The surface that the binder covered on its target, a bacterial helix-turn-helix protein, ran from an extended N-terminal segment across several helices, with nonpolar side chains lying among charged ones. The binder, a 77-residue miniprotein, met it with its first and third helices.

Target sequence: MPAKIEIDPYILDTLMRDLVGHDHRPSAYLVYLALVADAVNGRSTLSHAELAGRTGLSKRAVQDALRHLAGRGLVIVTRTHRTEPAVVEPRFPWRERRGTSAG

Starting binder: HTIEAFFKILASFIFDLFKASSRKERERVFKKAEEAFNSFLSNIRSAGLASEEMIEYYEDFFRRVYDGFKRYYLENS

Computed backbone of the complex, before any changes:
Amino acid sequence: MPAKIEIDPYILDTLMRDLVGHDHRPSAYLVYLALVADAVNGRSTLSHAELAGRTGLSKRAVQDALRHLAGRGLVIVTRTHRTEPAVVEPRFPWRERRGTSAG
Amino acid sequence: HTIEAFFKILASFIFDLFKASSRKERERVFKKAEEAFNSFLSNIRSAGLASEEMIEYYEDFFRRVYDGFKRYYLENS
Repeated sequence: MPAKIEIDPYILDTLMRDLVGHDHRPSAYLVYLALVADAVNGRSTLSHAELAGRTGLSKRAVQDALRHLAGRGLVIVTRTHRTEPAVVEPRFPWRERRGTSAG
Repeated sequence: HTIEAFFKILASFIFDLFKASSRKERERVFKKAEEAFNSFLSNIRSAGLASEEMIEYYEDFFRRVYDGFKRYYLENS
């Protein structure tokens, strides 16, 4: 069974306005949506190639999108080993408060 | 993969709206996106590629995106 994802209204209202309207980065917004939809236990293991295939973007555009999202604090990208896929954790900074993220 | 086809519909919708420069163009993009999504649902139903639960998920996701984009691109022009 696929995990049901609740689409936070912030993503569809405020974040869309921010990434697409203010930043002029529709590709970053699309990649963020794909990662949120794929994440299991808060993490996505989609490769750059899988993200590219899923979104219709080039691999370069996916790389640029992820760099932008990381710079905005919207994802954390972790690679522990070259032979393993990178792990991308979508972040929700509008929810975060000081002192509770260590858990 | 049905999720790939779904996201390609979202991608076209997002990029077409980003490129549209008039209300008439935006209205056309909304219509095109809705038609593409309805075709997608029809195809995956007839091919047995998704459970009813997944179909409801796609419908809810698309409707929320559609309404949110409409608020930003059509109602604030």

No experiment stood behind the structures or binding outcomes described here; all were computed predictions. Each variant was made from the best design so far and compared with it.

The first variant was Phe18Arg/Phe69Trp. Binder Phe18 had rested on target Val20, His24 and Pro26, and Phe69 on target Met16 and Tyr29. With these substitutions the binder was predicted to be much weaker, and no reliable bound structure emerged. A charge on a largely nonpolar patch, a bulkier ring, or both may have been responsible.

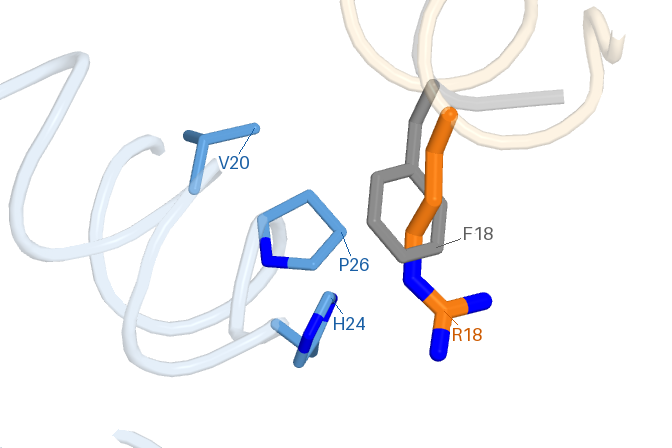
Phe18Arg beside target Val20, His24 and Pro26, with the old side chain gray, the new one orange and target residues blue. The close-ups each come from a single predicted structure, whose polar contacts are dashed; some don't hold up in repeat predictions, and the text doesn't count them.

In Phe15Arg/Arg64Tyr, Phe15 had lain against target Pro26, Ser27 and Leu57, while Arg64 had only grazed target Ile7 and Leu12. Carrying both changes, the binder was expected to attach far less firmly, and could not be placed with confidence. Burying arginine where a phenyl ring had been would be costly, though the tyrosine may also have contributed.

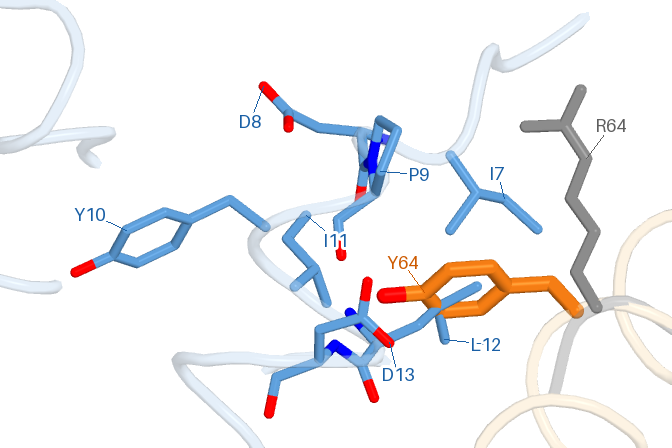
Arg64Tyr, overlaid on the earlier design's pose, with target Ile7 through Asp13.

Phe7Asp/Gly68Ala altered a ring set among target Leu33, Ala34, Ala37 and Arg54, and a glycine that scarcely reached target Leu12 and Asp13. The change sharply decreased predicted affinity and left the binding mode uncertain. Despite the nearby arginine, a carboxylate was probably a poor occupant of so hydrophobic a site.

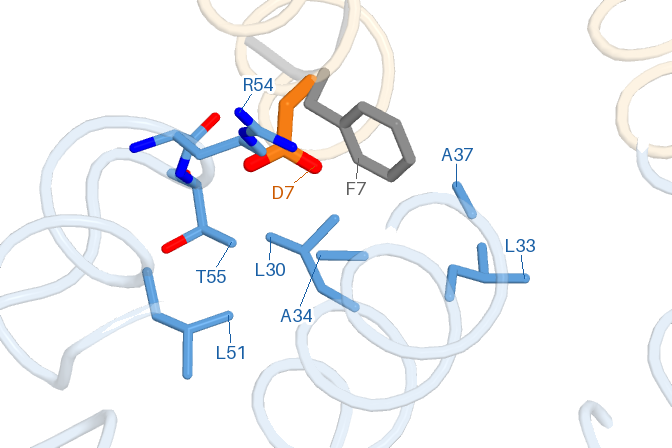
Phe7Asp, overlaid on the earlier pose, near target Leu33, Ala34, Ala37 and Arg54.

Phe7Ser/Arg64Asn replaced the same ring, along with the arginine at the edge of target Ile7 and Leu12. Its modelled binding was judged far worse, again without a dependable structure. Serine carries no charge, so loss of the ring's nonpolar bulk offered a common explanation for both Phe7 variants.

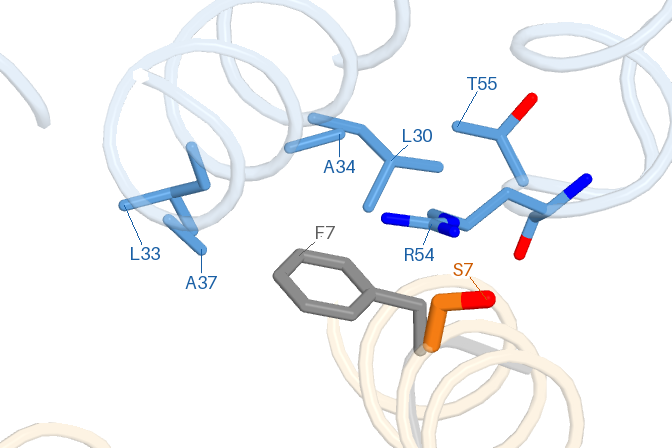
Phe7Ser, overlaid on the earlier pose, near target Leu30, Leu33, Ala34 and Arg54.

Next came Glu4Asn/Phe37Leu/Gly68Ala. Glu4 had leaned on target Gly53 and Arg54, Phe37 in the second helix had no lasting target contact, and Gly68 lay just by target Leu12. Where these substitutions were made, predicted affinity climbed steeply, and all were carried forward. Asn4 hydrogen-bonded to target Arg54, Ala68 packed against target Leu12, and Leu37 stayed off the interface. Binder Phe69 also reached target Val20, although Ile14 and Tyr73 gave up contacts. Alanine may have filled a gap while stabilizing its helix, but no single change could be credited. Its presence here suggested that Asp7 had been the liability in the earlier pairing.

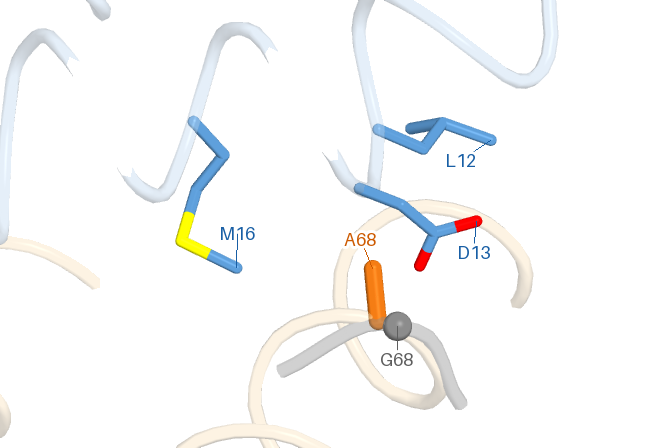
Gly68Ala with target Leu12, Asp13 and Met16.

Ile3Val/Ile14Thr shortened two side chains of the first helix, which had touched target Arg54 and Tyr29, respectively. The variant was flagged as probably much looser than the best design so far. Val3 kept its contact, but Thr14 met target Leu30 instead, and binder Phe18 and Phe69 both lost target Val20. The smaller, more polar threonine may have unsettled the neighboring rings.

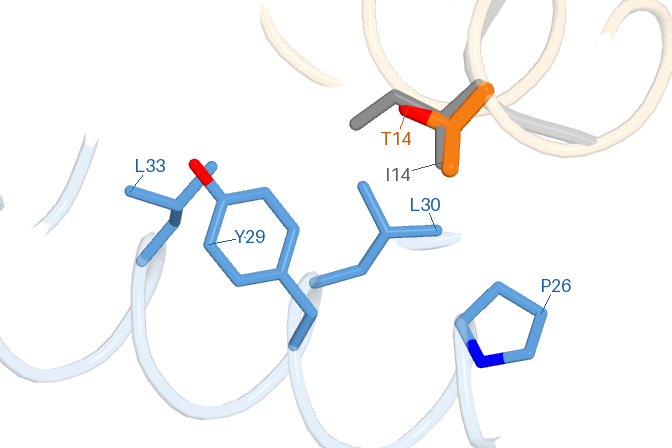
Ile14Thr among target Pro26, Tyr29, Leu30 and Leu33.

Phe69Trp/Tyr72Trp enlarged two rings of the third helix. Phe69 had covered target Met16, Val20 and Tyr29, and Tyr72 target Met16, Arg17 and Gly21. The resulting binder was much weaker in the prediction. Trp69 gained a hydrogen bond to the backbone of target Leu12 but lost Val20, while Trp72 retained only Arg17. The indoles apparently fitted less well, and the new bond did not compensate.

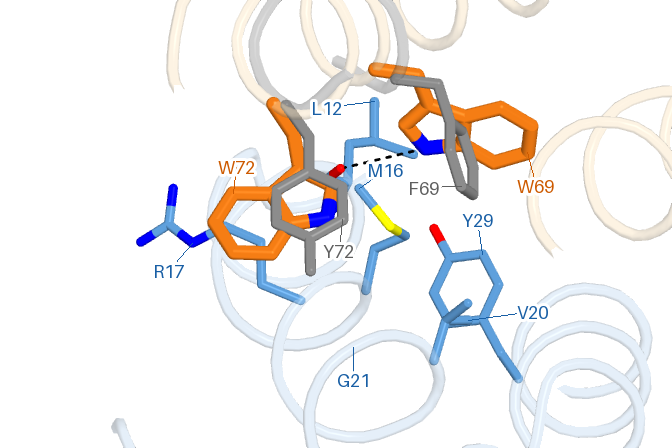
Phe69Trp and Tyr72Trp with target Leu12, Met16, Arg17, Val20, Gly21 and Tyr29.

Phe61Tyr/Tyr72Met changed that tyrosine again, together with Phe61, which had sat against target Ile7 and Ala37. So altered, the binder was expected to hold far less firmly, and no trustworthy complex was obtained. An added hydroxyl in nonpolar surroundings, or the loss of a flat ring at position 72, could have explained this.

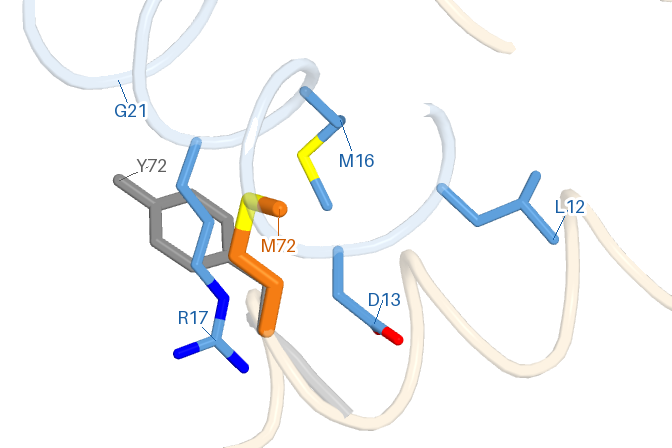
Tyr72Met, overlaid on the earlier pose, near target Met16, Arg17 and Gly21.

Phe7Leu/Arg71Glu exchanged the ring beside target Leu33 and Ala34 and the arginine that formed a salt bridge with target Asp13. These changes greatly lowered computed affinity, leaving no convincing placement. Glutamate would be expected to repel the aspartate, so the result could not show whether leucine alone would serve at position 7.

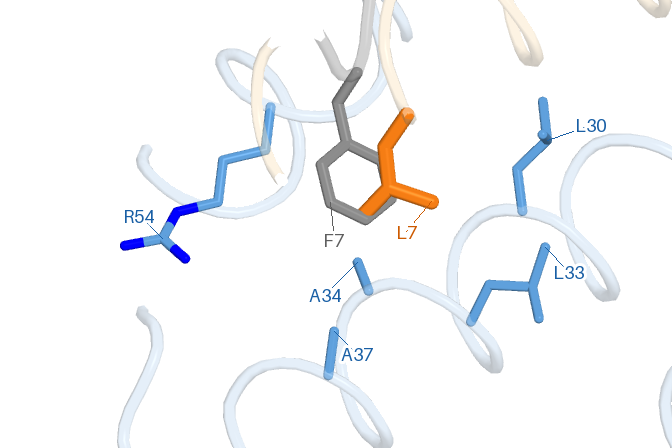
Phe7Leu with target Leu30, Leu33, Ala34, Ala37 and Arg54.

In Ser51Thr/Tyr57Gly, the loop residue Ser51 had made no persistent target contact, whereas Tyr57 had rested on target Lys4 and Ile5. Against the best design so far, predicted binding was judged better, and both substitutions were kept. Neither new residue steadily touched the target; elsewhere, binder Val65 gained target Leu33 and Ile14 lost target Tyr29. Removing the ring may have let the third helix settle differently, but the contacts did not clearly explain the gain.

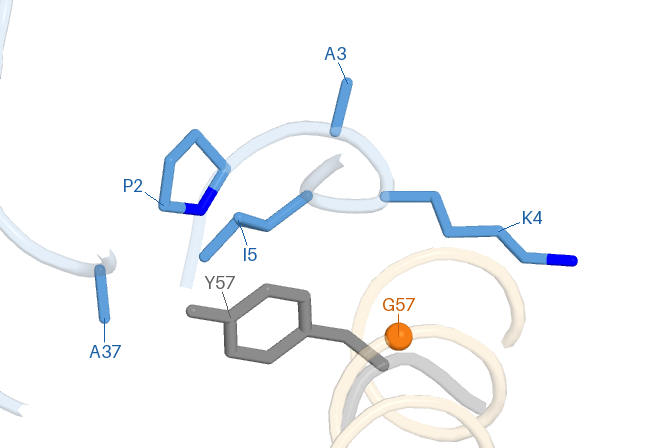
Tyr57Gly near target Pro2, Ala3, Lys4 and Ile5.

Ala11Met/Ile14Trp/Arg64Val followed. Ala11 had touched target Leu30, and Ile14 had skimmed target Pro26, Tyr29, Leu30 and Leu33. Arg64 by now lay against target Ile7 and Leu12 and hydrogen-bonded to the Ile7 backbone. Predicted affinity fell steeply, with no credible bound arrangement. The larger side chains may have crowded the area around target Leu30, and valine could not supply the side-chain hydrogen bond.

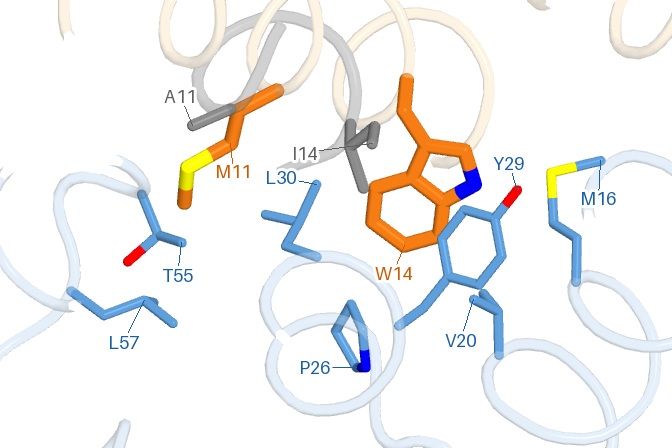
Ile14Trp and Ala11Met near target Pro26, Tyr29, Leu30 and Thr55.

Glu53Arg/Val65Pro/Tyr72Phe lay wholly in the third helix. Glu53 had brushed target Ala3, Val65 had met target Leu33, and Tyr72 had spanned target Met16, Arg17 and Gly21. The prediction marked this variant as probably far looser and gave no secure structure. Proline, which disrupts a helix's backbone hydrogen bonding, was the likeliest cause, so little could be concluded about the tyrosine hydroxyl.

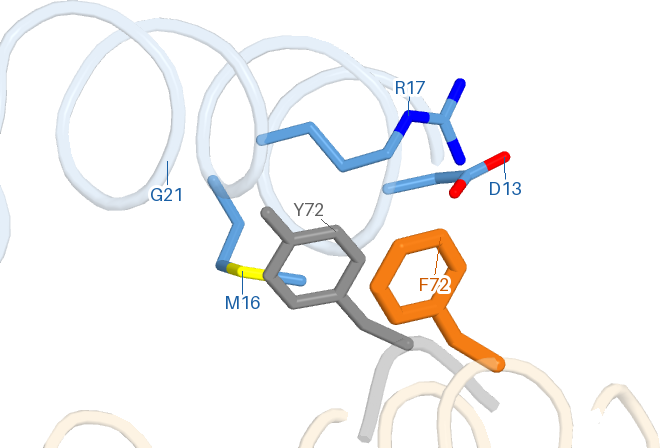
Tyr72Phe with target Asp13, Met16, Arg17 and Gly21.

Ile14Leu/Arg71Ser replaced the isoleucine lightly touching the target's Pro26–Leu33 stretch and the arginine paired with target Asp13. This binder was computed to be much weaker. Leu14 packed on target Leu30, but binder Ala11 lost that residue, Ile3 lost target Met1, and Phe18 lost target His24. Ser71 made no steady contact. The missing salt bridge and a displaced first helix were both plausible causes.

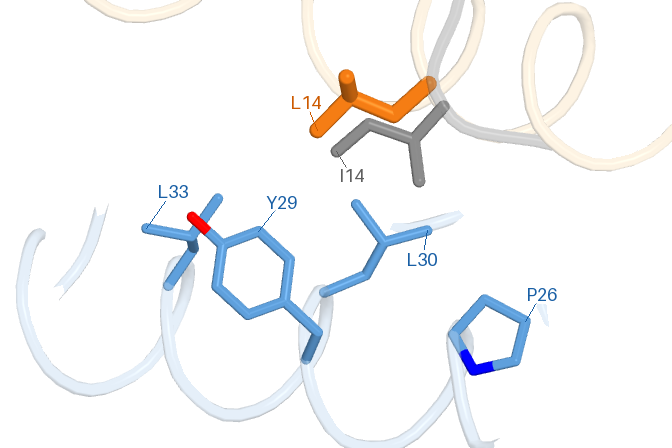
Ile14Leu beside target Pro26, Tyr29, Leu30 and Leu33.

Ile14Leu/Phe18Ile repeated the leucine, this time also replacing the ring on target Val20, His24 and Pro26. The binder was predicted to attach far less firmly. Leu14 reached target Val20, Pro26 and Leu30, while Ile18 missed His24. Binder Phe15 lost target Ser27, and Arg64 its packing on target Ile7 and Leu12. Closer contact at position 14 thus seemed to come at the expense of the wider fit, although leucine was never tested alone.

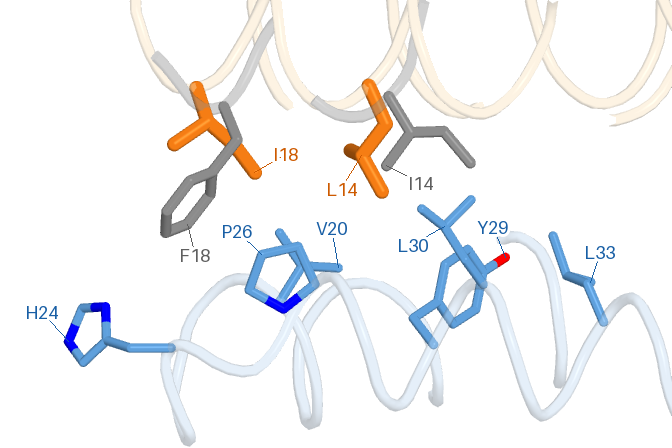
Ile14Leu and Phe18Ile with target Val20, His24, Pro26 and Leu30.

Met54Glu/Arg64Gln faced the target's N-terminal segment, where binder Met54 had touched target Met1 and Arg64 had bonded to the backbone of target Ile7. The change increased predicted affinity and was carried forward. Glu54 lay against target Met1 and Pro2. Gln64 hydrogen-bonded to the backbone of target Ile5 and Ile7 while still packing on Ile7 and Leu12, and binder Tyr58 gained a bond to the target Met1 backbone. An amide can both donate and accept hydrogen bonds, which probably suited this exposed backbone, though the substitutions were not separated.

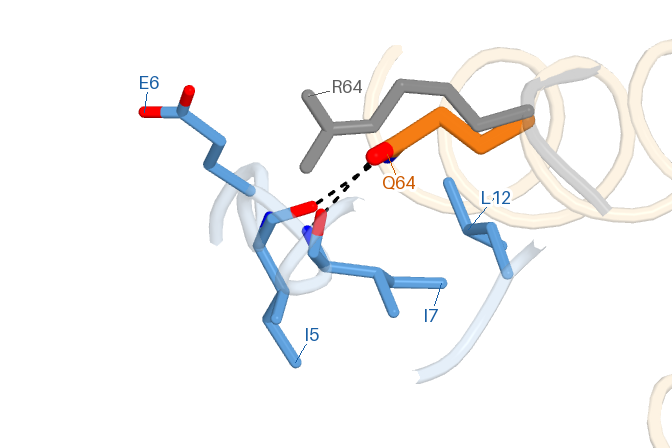
Arg64Gln with target Ile5, Glu6, Ile7 and Leu12.

Ile3Leu/Tyr72Arg changed the isoleucine on target Arg54 and the tyrosine over target Met16, Arg17 and Gly21. Its computed binding was judged far worse than that of the best design so far. Leu3 touched target Met1 and Arg54, but Arg72 brought its positive charge close to target Arg17. Despite some new packing elsewhere, binder Phe18 lost target His24 and Pro26. Charge repulsion may have added to the cost of losing the tyrosine.

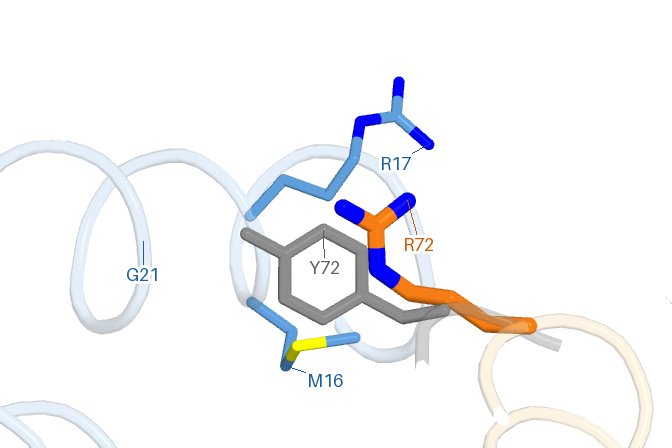
Tyr72Arg with target Met16, Arg17 and Gly21.

In Phe15Leu/Glu54Ile/Gln64Leu, the binder's Phe15 had covered target Pro26, Ser27 and Leu57, Glu54 had met target Met1 and Pro2, and Gln64 had bonded to the target backbone. Predicted affinity dropped sharply. Leu15 touched target Pro26 and Leu30 instead, Ile54 only grazed target Ala3, and Leu64 kept its packing without the hydrogen bonds. Binder Tyr58, Asp60 and Phe61 also lost contacts with the N-terminal segment, suggesting that nonpolar packing alone held it poorly.

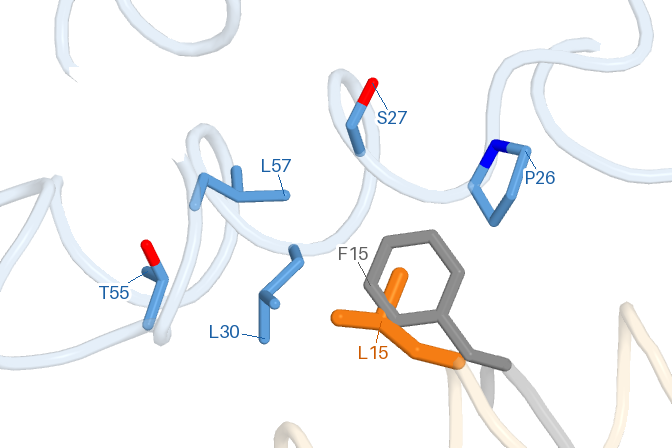
Phe15Leu near target Pro26, Ser27, Leu30 and Leu57.

The best design overall therefore carried Glu4Asn/Phe37Leu/Ser51Thr/Met54Glu/Tyr57Gly/Arg64Gln/Gly68Ala. It had a confidently modelled interface and was predicted to bind far better than the starting design.

Final binder: HTINAFFKILASFIFDLFKASSRKERERVFKKAEEALNSFLSNIRSAGLATEEEIEGYEDFFRQVYDAFKRYYLENS

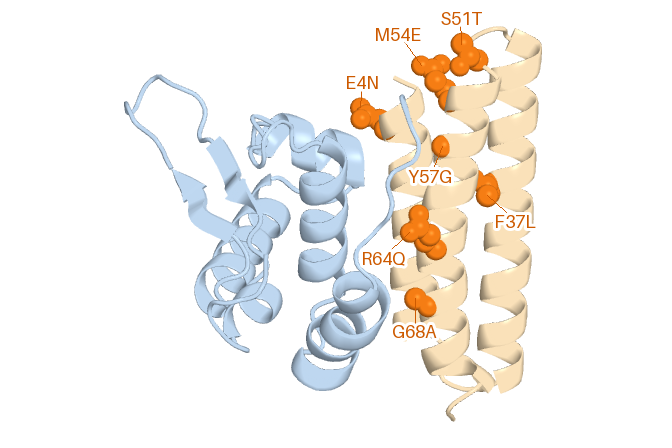
The whole final complex, with the target pale blue, the binder pale orange and side chains that differ from the start as orange spheres.

With the caution that substitutions always came in groups, the predictions favored a binder built around well-fitted aromatic rings. These were Phe7 at target Leu33, Ala34 and Ala37; Phe15 and Phe18 around target Pro26; Phe61 at target Ile7; and Phe69 and Tyr72 over target Met16. Between them, the preferred designs kept alanine at binder positions 11 and 68, isoleucine at 3 and 14, and valine at 65. Favored polar residues had specific target partners: Asn4 with Arg54, Arg71 with Asp13, and Gln64 and Tyr58 with the N-terminal backbone. The ring at binder position 57 was dispensable. The predictions argued against charged or small residues in place of the central rings, tryptophan in these fitted sites, proline within the third helix, and like charges facing target Asp13 or Arg17.